Engineer: The target is a C-type lectin domain-containing protein.

Target sequence: ELLLHLAVLRLNKMITESGGKIFTSNGKYADFDATVEKCQEAGGSIATPRSPGENDAILHFVKTHNTYAYLGIKQSLIPGKFQFLNGAQLSYTNWYSNEPAGKGEEECVEMYTDGTWNDKRCNKNHLIVCQF

Starting nanobody, numbered sequentially: EVQLQESGGGLVQAGGSLRLSCAASGRTISDYEMGWFRQAPGKEREFVAEIELNGVPAYYADSVKGRFTISRDNAKNTVYLQMNSLKPEDTAVYYCAAMERPGHEYDYWGQGTQVTVSS

Backbone model:
Amino acid sequence: ELLLHLAVLRLNKMITESGGKIFTSNGKYADFDATVEKCQEAGGSIATPRSPGENDAILHFVKTHNTYAYLGIKQSLIPGKFQFLNGAQLSYTNWYSNEPAGKGEEECVEMYTDGTWNDKRCNKNHLIVCQF
Amino acid sequence: EVQLQESGGGLVQAGGSLRLSCAASGRTISDYEMGWFRQAPGKEREFVAEIELNGVPAYYADSVKGRFTISRDNAKNTVYLQMNSLKPEDTAVYYCAAMERPGHEYDYWGQGTQVTVSS
């Protein structure tokens, strides 16, 4: 039953997977806070890549929609230093050259259509991508 | 380098509408985030609206949300700002701007077009 549902979702290109994580998008757009909330309401969390494979799985949706998506990463108390939403230190990163460069004013992180990351203000209207 | 030229400004009574156009030349705008800004006399330039590559509006300033609509037509290399329910407070020079690939500042600016809203 579950394997059949996953097969249908994969066939329709509705999900991507990496390791034990599943990623998907509802095709809708929101600011960062709303994205975190909507992913939590769905029983998951905002897409948070921890490896190149997870980054590529999220990138599928960013490329398909030709737009940006917020990631589950925010600036720490130290301007220019970024961490997971739970405060844990990043190990895998995929910053675009010379990023982050927002000089402490851009607290959120977005994925661009090439899969690289940029710091950005949290109030932009970006594609919602969740993980489960 | 991309060059930007705004048009469509003018004098309009409060409650009226105007449609601004920003024609680009030199490069296609398909790879640029595009935005509109405005500057009233004696004030700092302020952000109005931004549109993503695929034509989805990225953000509107609170002062214009619900009244202004940004759009783009990459085939015509043009960005638009539909301004409805205009108020005297919307009086300003309006600038089109382009940001090359994810950056932190708009790199290219138009010359501006005057919008004057009379009461």

Analyst: All structures and binding effects here are computed, not measured.

Engineer: What does Asn54→Thr do in the binder's CDR2?

Analyst: It underperforms the starting design in silico. Asn54 hydrogen-bonds to the backbone of target His65 and rests against Asn66. With threonine, no reliable binding mode emerges, perhaps because its shorter, branched side chain cannot reach that backbone.

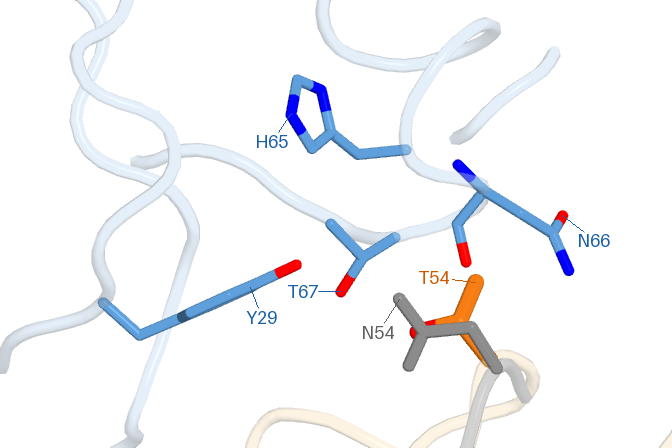
Asn54→Thr overlaid on the earlier pose near target His65 and Asn66, with the old side chain gray, the new orange and target residues blue. Only one of the repeated predictions is pictured each time, with dashes for its possible hydrogen bonds; only those that persist from model to model count as bonds in the text.

Engineer: And Tyr59→Leu, also in CDR2?

Analyst: Predicted binding is improved, and this design becomes the reference. Both side chains lie against target Asn123, so an aromatic ring seems unnecessary, though the contacts don't explain leucine's advantage.

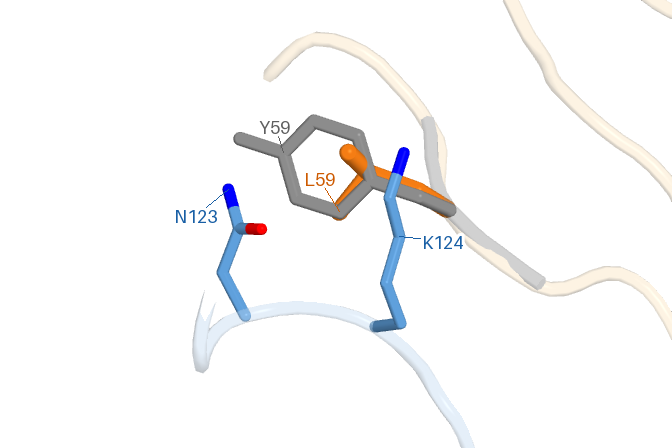
Tyr59→Leu beside target Asn123 and Lys124.

Engineer: What about Asn54→Ile and Ala58→Phe, with Arg101→Asp in CDR3?

Analyst: Together they are expected to hurt greatly, and the binder's placement becomes uncertain. In the reference, Asn54 also hydrogen-bonds to target Tyr29, while Ala58 pairs backbones with target Asn125. Arg101 lies against the target's Tyr96 and Tyr112, hydrogen-bonds to Thr116 and forms a salt bridge with Asp114. Aspartate could repel Asp114, but no substitution can be blamed individually.

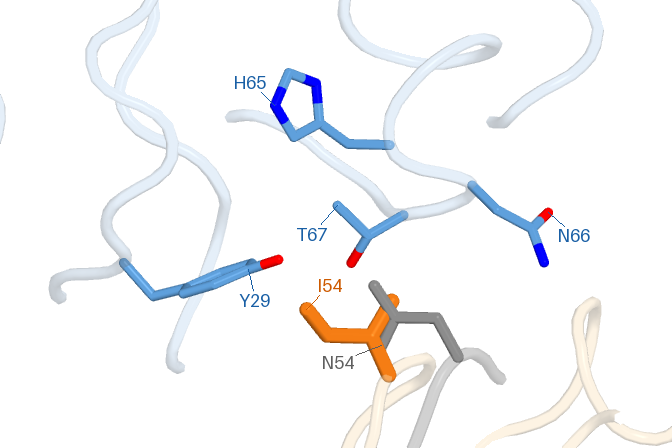
Asn54→Ile near target Tyr29, His65, Asn66 and Thr67.

Engineer: How does Leu53→Ala fare with Pro102→Ser?

Analyst: The pair is predicted to destabilize the complex severely, leaving no dependable arrangement. Binder Leu53 contacts target Tyr112, and binder Pro102 contacts target Tyr96. Both substitutions reduce the nonpolar surface available to those rings, which may explain the loss.

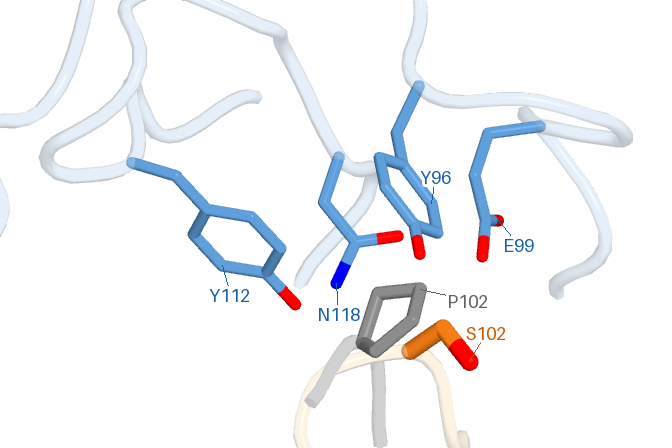
Pro102→Ser among target Tyr96, Glu99, Tyr112 and Asn118.

Engineer: What happens with Pro57→Glu in CDR2?

Analyst: Predicted binding is sharply reduced, and the docking is unresolved. Pro57 hydrogen-bonds to target Asn125 through its backbone. Glutamate has the same carbonyl, so I infer that proline's ring matters by holding the backbone in shape.

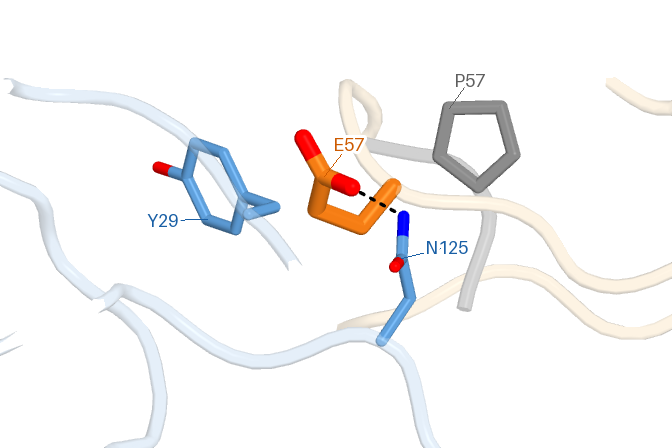
Pro57→Glu near target Tyr29 and Asn125.

Engineer: And Glu50→Gln, at the start of CDR2?

Analyst: It underperforms badly in silico, without a trustworthy bound structure. Binder Glu50 forms a salt bridge with target Lys124. Glutamine is nearly the same size but neutral, which points to the charge as the important feature.

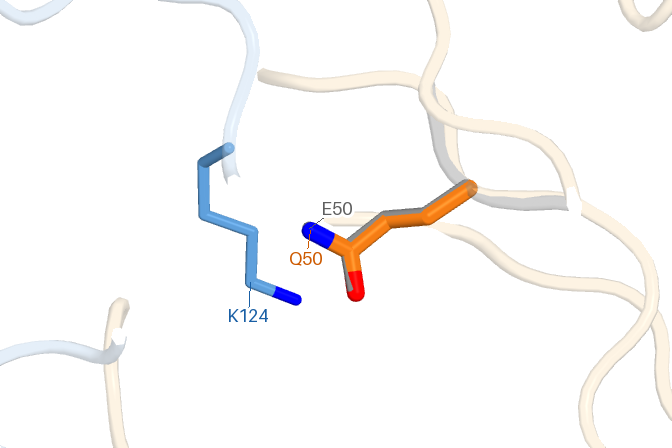
Glu50→Gln overlaid on the earlier pose beside target Lys124.

Engineer: What do Glu52→Met and Val56→Ile do together in CDR2?

Analyst: They are predicted to stabilize the complex greatly, and both enter the reference. Glu52 hydrogen-bonds to the target's Thr67 and His126, whereas methionine nestles against its Tyr29, Tyr68 and Asn125. Isoleucine keeps valine's contact with Tyr29 while adding bulk. Nonpolar side chains plausibly suit these tyrosines and avoid the cost of burying a charge, though the two contributions cannot be separated.

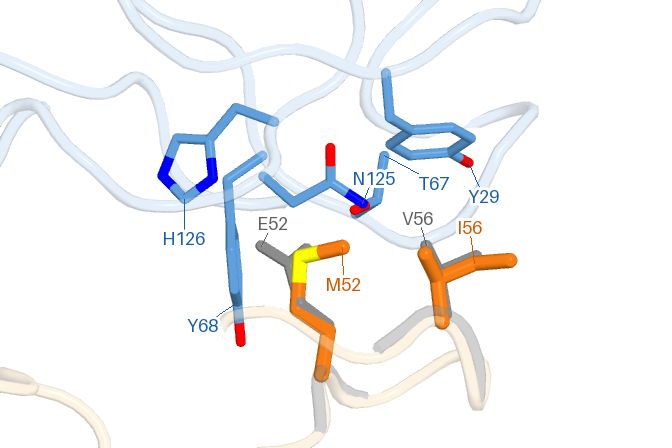
Glu52→Met and Val56→Ile with target Tyr29, Thr67, Tyr68, Asn125 and His126.

Engineer: What about Asp31→Asn in CDR1?

Analyst: Predicted binding is essentially unchanged, so the reference stands. Asp31 only grazes target Tyr112, and asparagine makes no lasting contact. Charge seems to matter little at this edge of the interface.

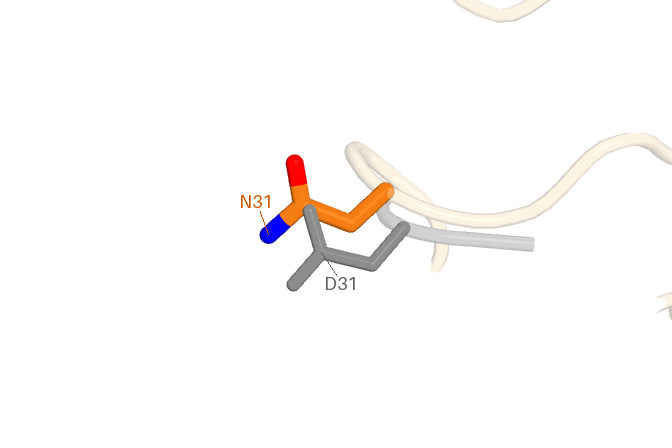
Asp31→Asn, with no target residue close enough to draw.

Engineer: How does Asn54→Ser compare?

Analyst: It is expected to hurt substantially. Serine hydrogen-bonds to target Thr67 and the Asn66 backbone, replacing asparagine's bonds to Tyr29 and the His65 backbone. Binder Met52 also loses contact with target Tyr29 and Asn125. The shorter side chain may find partners at the expense of the surrounding loop's fit.

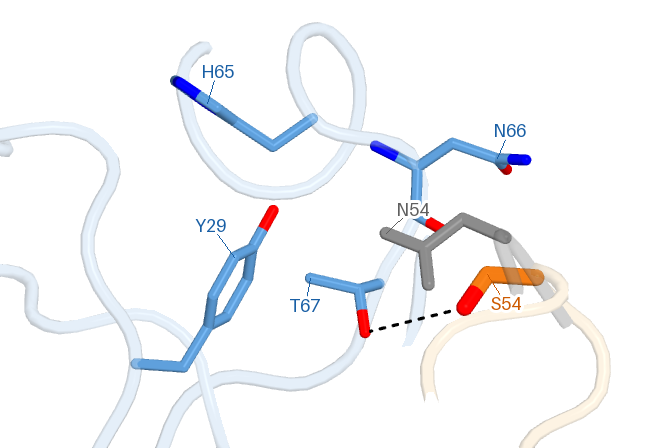
Asn54→Ser near target Tyr29, His65, Asn66 and Thr67.

Engineer: And Leu53→Pro with Asn54→Thr?

Analyst: Predicted binding is greatly reduced. Leu53 leans on target Tyr68 in this reference, but proline hardly reaches it. Threonine still meets target Asn66 but lacks asparagine's hydrogen bonds. Binder Glu33 also loses target Tyr68, and binder Met52 loses target Tyr29, suggesting that the disturbance spreads beyond the substituted positions.

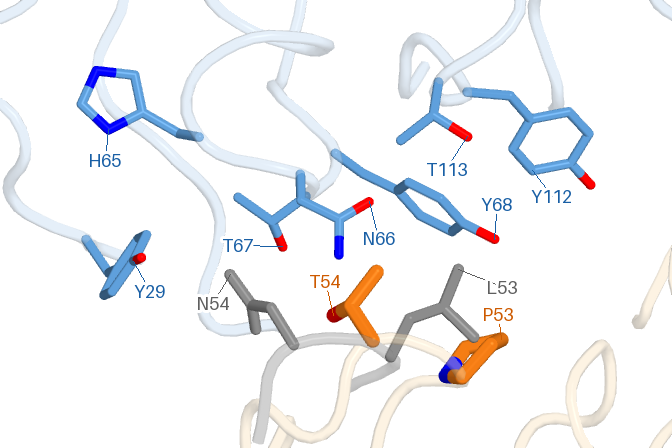
Leu53→Pro and Asn54→Thr near target Tyr29, His65, Asn66, Tyr68 and Tyr112.

Engineer: What comes of Glu50→Pro, Asn54→Ser and Arg101→Leu?

Analyst: The combination is predicted to destabilize the complex heavily, and no clear binding geometry remains. It removes the charges that pair with target Lys124 and Asp114, along with the amide that reaches target His65. Serine is already unfavorable alone, and the other two effects are not isolated here.

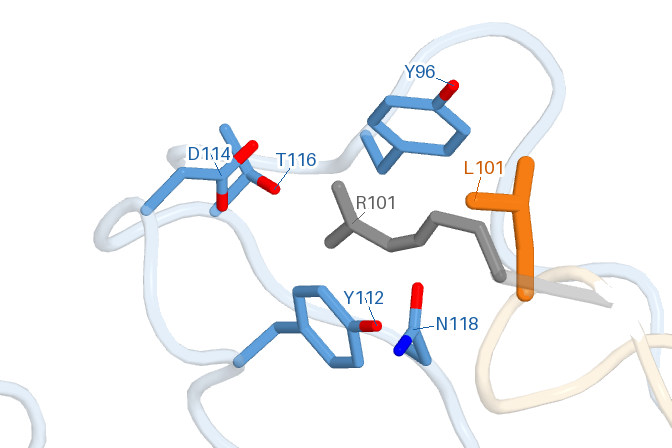
Arg101→Leu overlaid on the earlier pose near target Tyr96, Tyr112, Asp114 and Thr116.

Engineer: What about Arg101→Asn alone?

Analyst: It underperforms by a wide margin in silico. Asparagine hydrogen-bonds to target Tyr68 and still touches Tyr112, which binder Pro102 now contacts too. But arginine's links to target Tyr96, Asp114 and Thr116 disappear. A short, neutral amide apparently cannot replace its reach and charge.

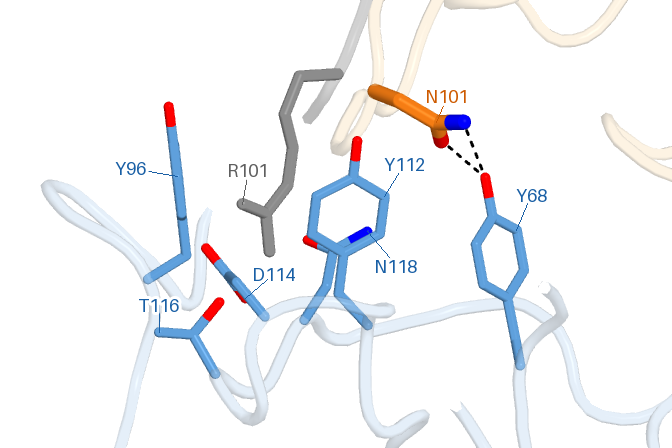
Arg101→Asn among target Tyr68, Tyr96, Tyr112, Asp114 and Thr116.

Engineer: And Arg101→Tyr?

Analyst: That is expected to hurt. The ring sits against target Tyr68 and Tyr112, and the residue hydrogen-bonds to Glu110, but the Asp114 salt bridge is gone. Binder Leu53 and Asn54 gain contacts elsewhere, while Met52 and Asn54 both lose target Tyr29. Aromatic contact may compensate partly for arginine's interactions.

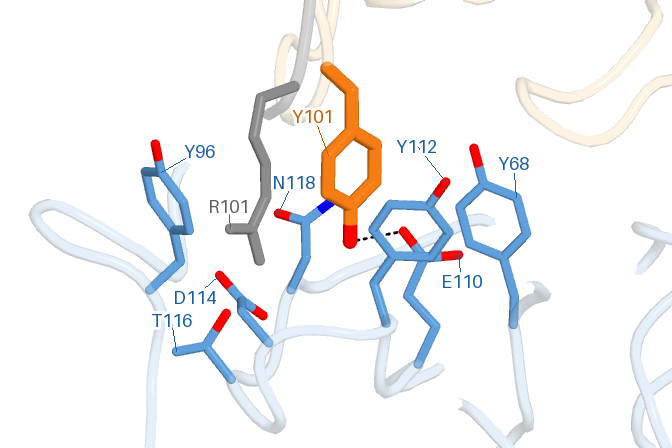
Arg101→Tyr with target Tyr68, Tyr96, Glu110, Tyr112 and Asp114.

Engineer: How about Pro57→Leu, Arg101→Ser and Gly103→Thr?

Analyst: Predicted binding is drastically reduced, with the binder's position left in doubt. The design gives up the proline beside target Asn125 and the arginine paired with target Asp114. Binder Gly103 hydrogen-bonds to target Lys120 through its backbone, which threonine might strain, though that effect is not tested separately.

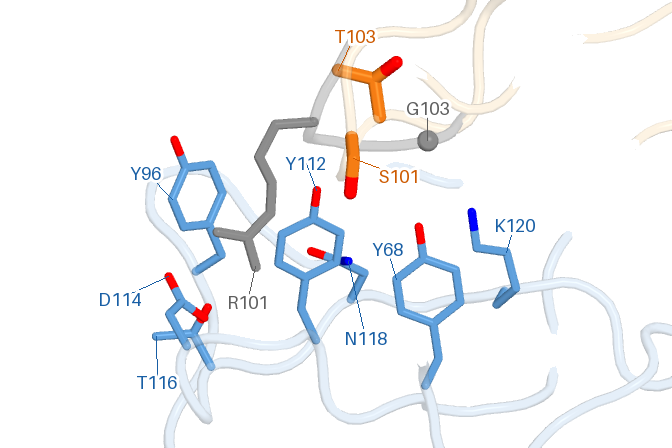
Arg101→Ser and Gly103→Thr overlaid on the earlier pose near target Tyr112, Asp114 and Lys120.

Engineer: What do Leu53→Met and Pro57→Arg do?

Analyst: They underperform severely in silico and yield no convincing complex. Methionine is nonpolar like the leucine against target Tyr68, but more flexible, and arginine lacks proline's constraint beside target Asn125. A looser CDR2 is one possible explanation.

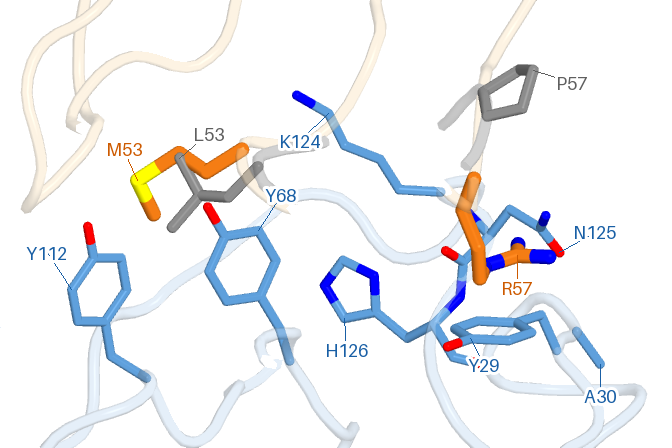
Leu53→Met and Pro57→Arg overlaid on the earlier pose near target Tyr29, Tyr68 and Asn125.

Engineer: And Met52→Val with Arg101→Gln?

Analyst: The pair is expected to hurt considerably. Valine keeps target Tyr68 but misses Tyr29 and Asn125, presumably because it is shorter. Glutamine hydrogen-bonds to Tyr68 and abandons arginine's partners, including target Asp114. Binder Pro102 gains target Tyr112, but binder Glu33 loses its hold on Tyr68.

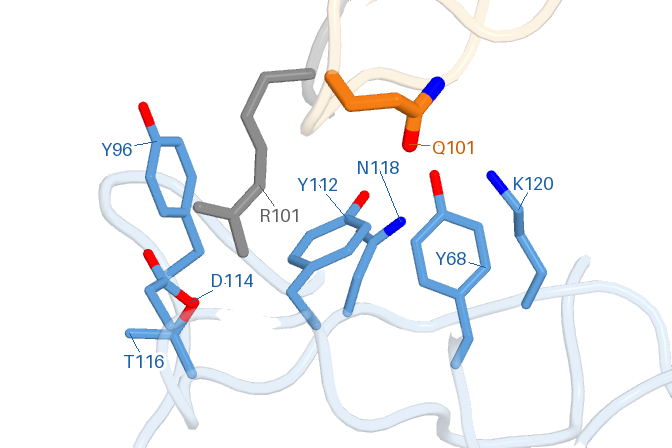
Arg101→Gln among target Tyr68, Tyr96, Tyr112, Asp114 and Thr116.

Engineer: What about Asp31→Asn and Glu33→Asp in CDR1, with Met99→Leu in CDR3?

Analyst: This design outperforms the reference in silico and replaces it. Asp33 keeps glutamate's hydrogen bond and contact with target Tyr68, but not its salt bridge to Lys120. Asn31 skims target Tyr112, and Leu99 drops methionine's faint touch on Lys120. Binder Leu53 gains target Asn66, while binder Met52 loses target Asn125. These contacts don't clearly explain the gain. Asp31→Asn alone makes little difference, so the other substitutions or their combination probably account for it.

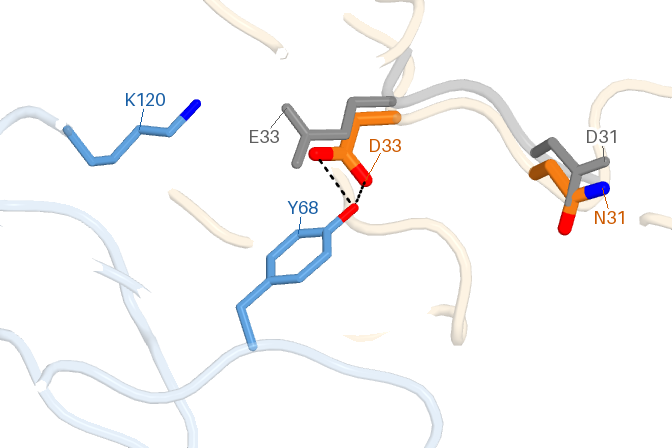
Asp31→Asn and Glu33→Asp with target Tyr68 and Lys120.

Engineer: What does Pro57→Ala do?

Analyst: It is predicted to destabilize the complex markedly. Alanine touches target Tyr29 but loses the backbone bond to Asn125. Binder Ala58 still bonds to Asn125, though no longer backbone to backbone, and binder Met52 and Leu53 lose target Tyr29 and Asn66, respectively. This again suggests that proline sets the loop's shape.

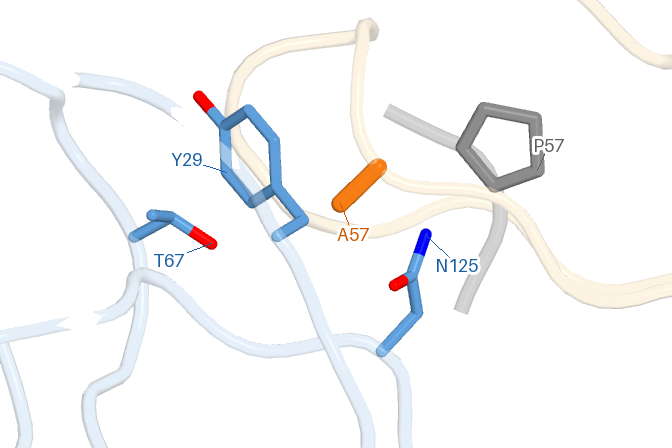
Pro57→Ala near target Tyr29, Thr67 and Asn125.

Engineer: Which design is best overall?

Analyst: The one carrying Asp31→Asn, Glu33→Asp, Glu52→Met, Val56→Ile, Tyr59→Leu and Met99→Leu. Its predicted binding is greatly improved over the start, and its interface is modelled with confidence.

Final sequence: EVQLQESGGGLVQAGGSLRLSCAASGRTISNYDMGWFRQAPGKEREFVAEIMLNGIPALYADSVKGRFTISRDNAKNTVYLQMNSLKPEDTAVYYCAALERPGHEYDYWGQGTQVTVSS

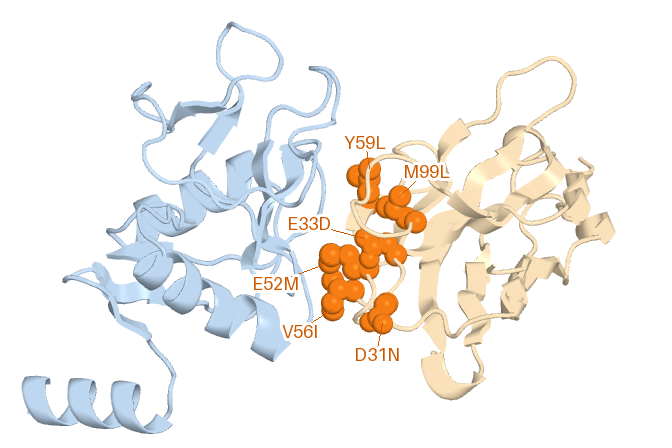
The final complex, with the target pale blue, the binder pale orange and side chains that differ from the start as orange spheres.

Engineer: What does this target want from a binder?

Analyst: The predictions favor nonpolar side chains in CDR2: Met52, Leu53 and Ile56 around the target's Tyr29 and Tyr68, and Leu59 against its Asn123. They also favor precise polar partners: Glu50 for target Lys124, Asn54 for target Tyr29 and the His65 backbone, and Arg101 for target Asp114, Thr116 and the neighboring tyrosines. Pro57 appears to position itself and Ala58 for backbone bonds with target Asn125.

The best design also places Asp33 against target Tyr68, Pro102 against target Tyr96 and Gly103 beside target Lys120, although none of these is tested alone. Binder His104, never substituted, hydrogen-bonds to target Glu99 and Glu106.

The predictions argue against removing the charge at binder positions 50 or 101, shortening Asn54 or replacing Pro57. New contacts at positions 54, 57 and 101 do not make up for the ones they displace.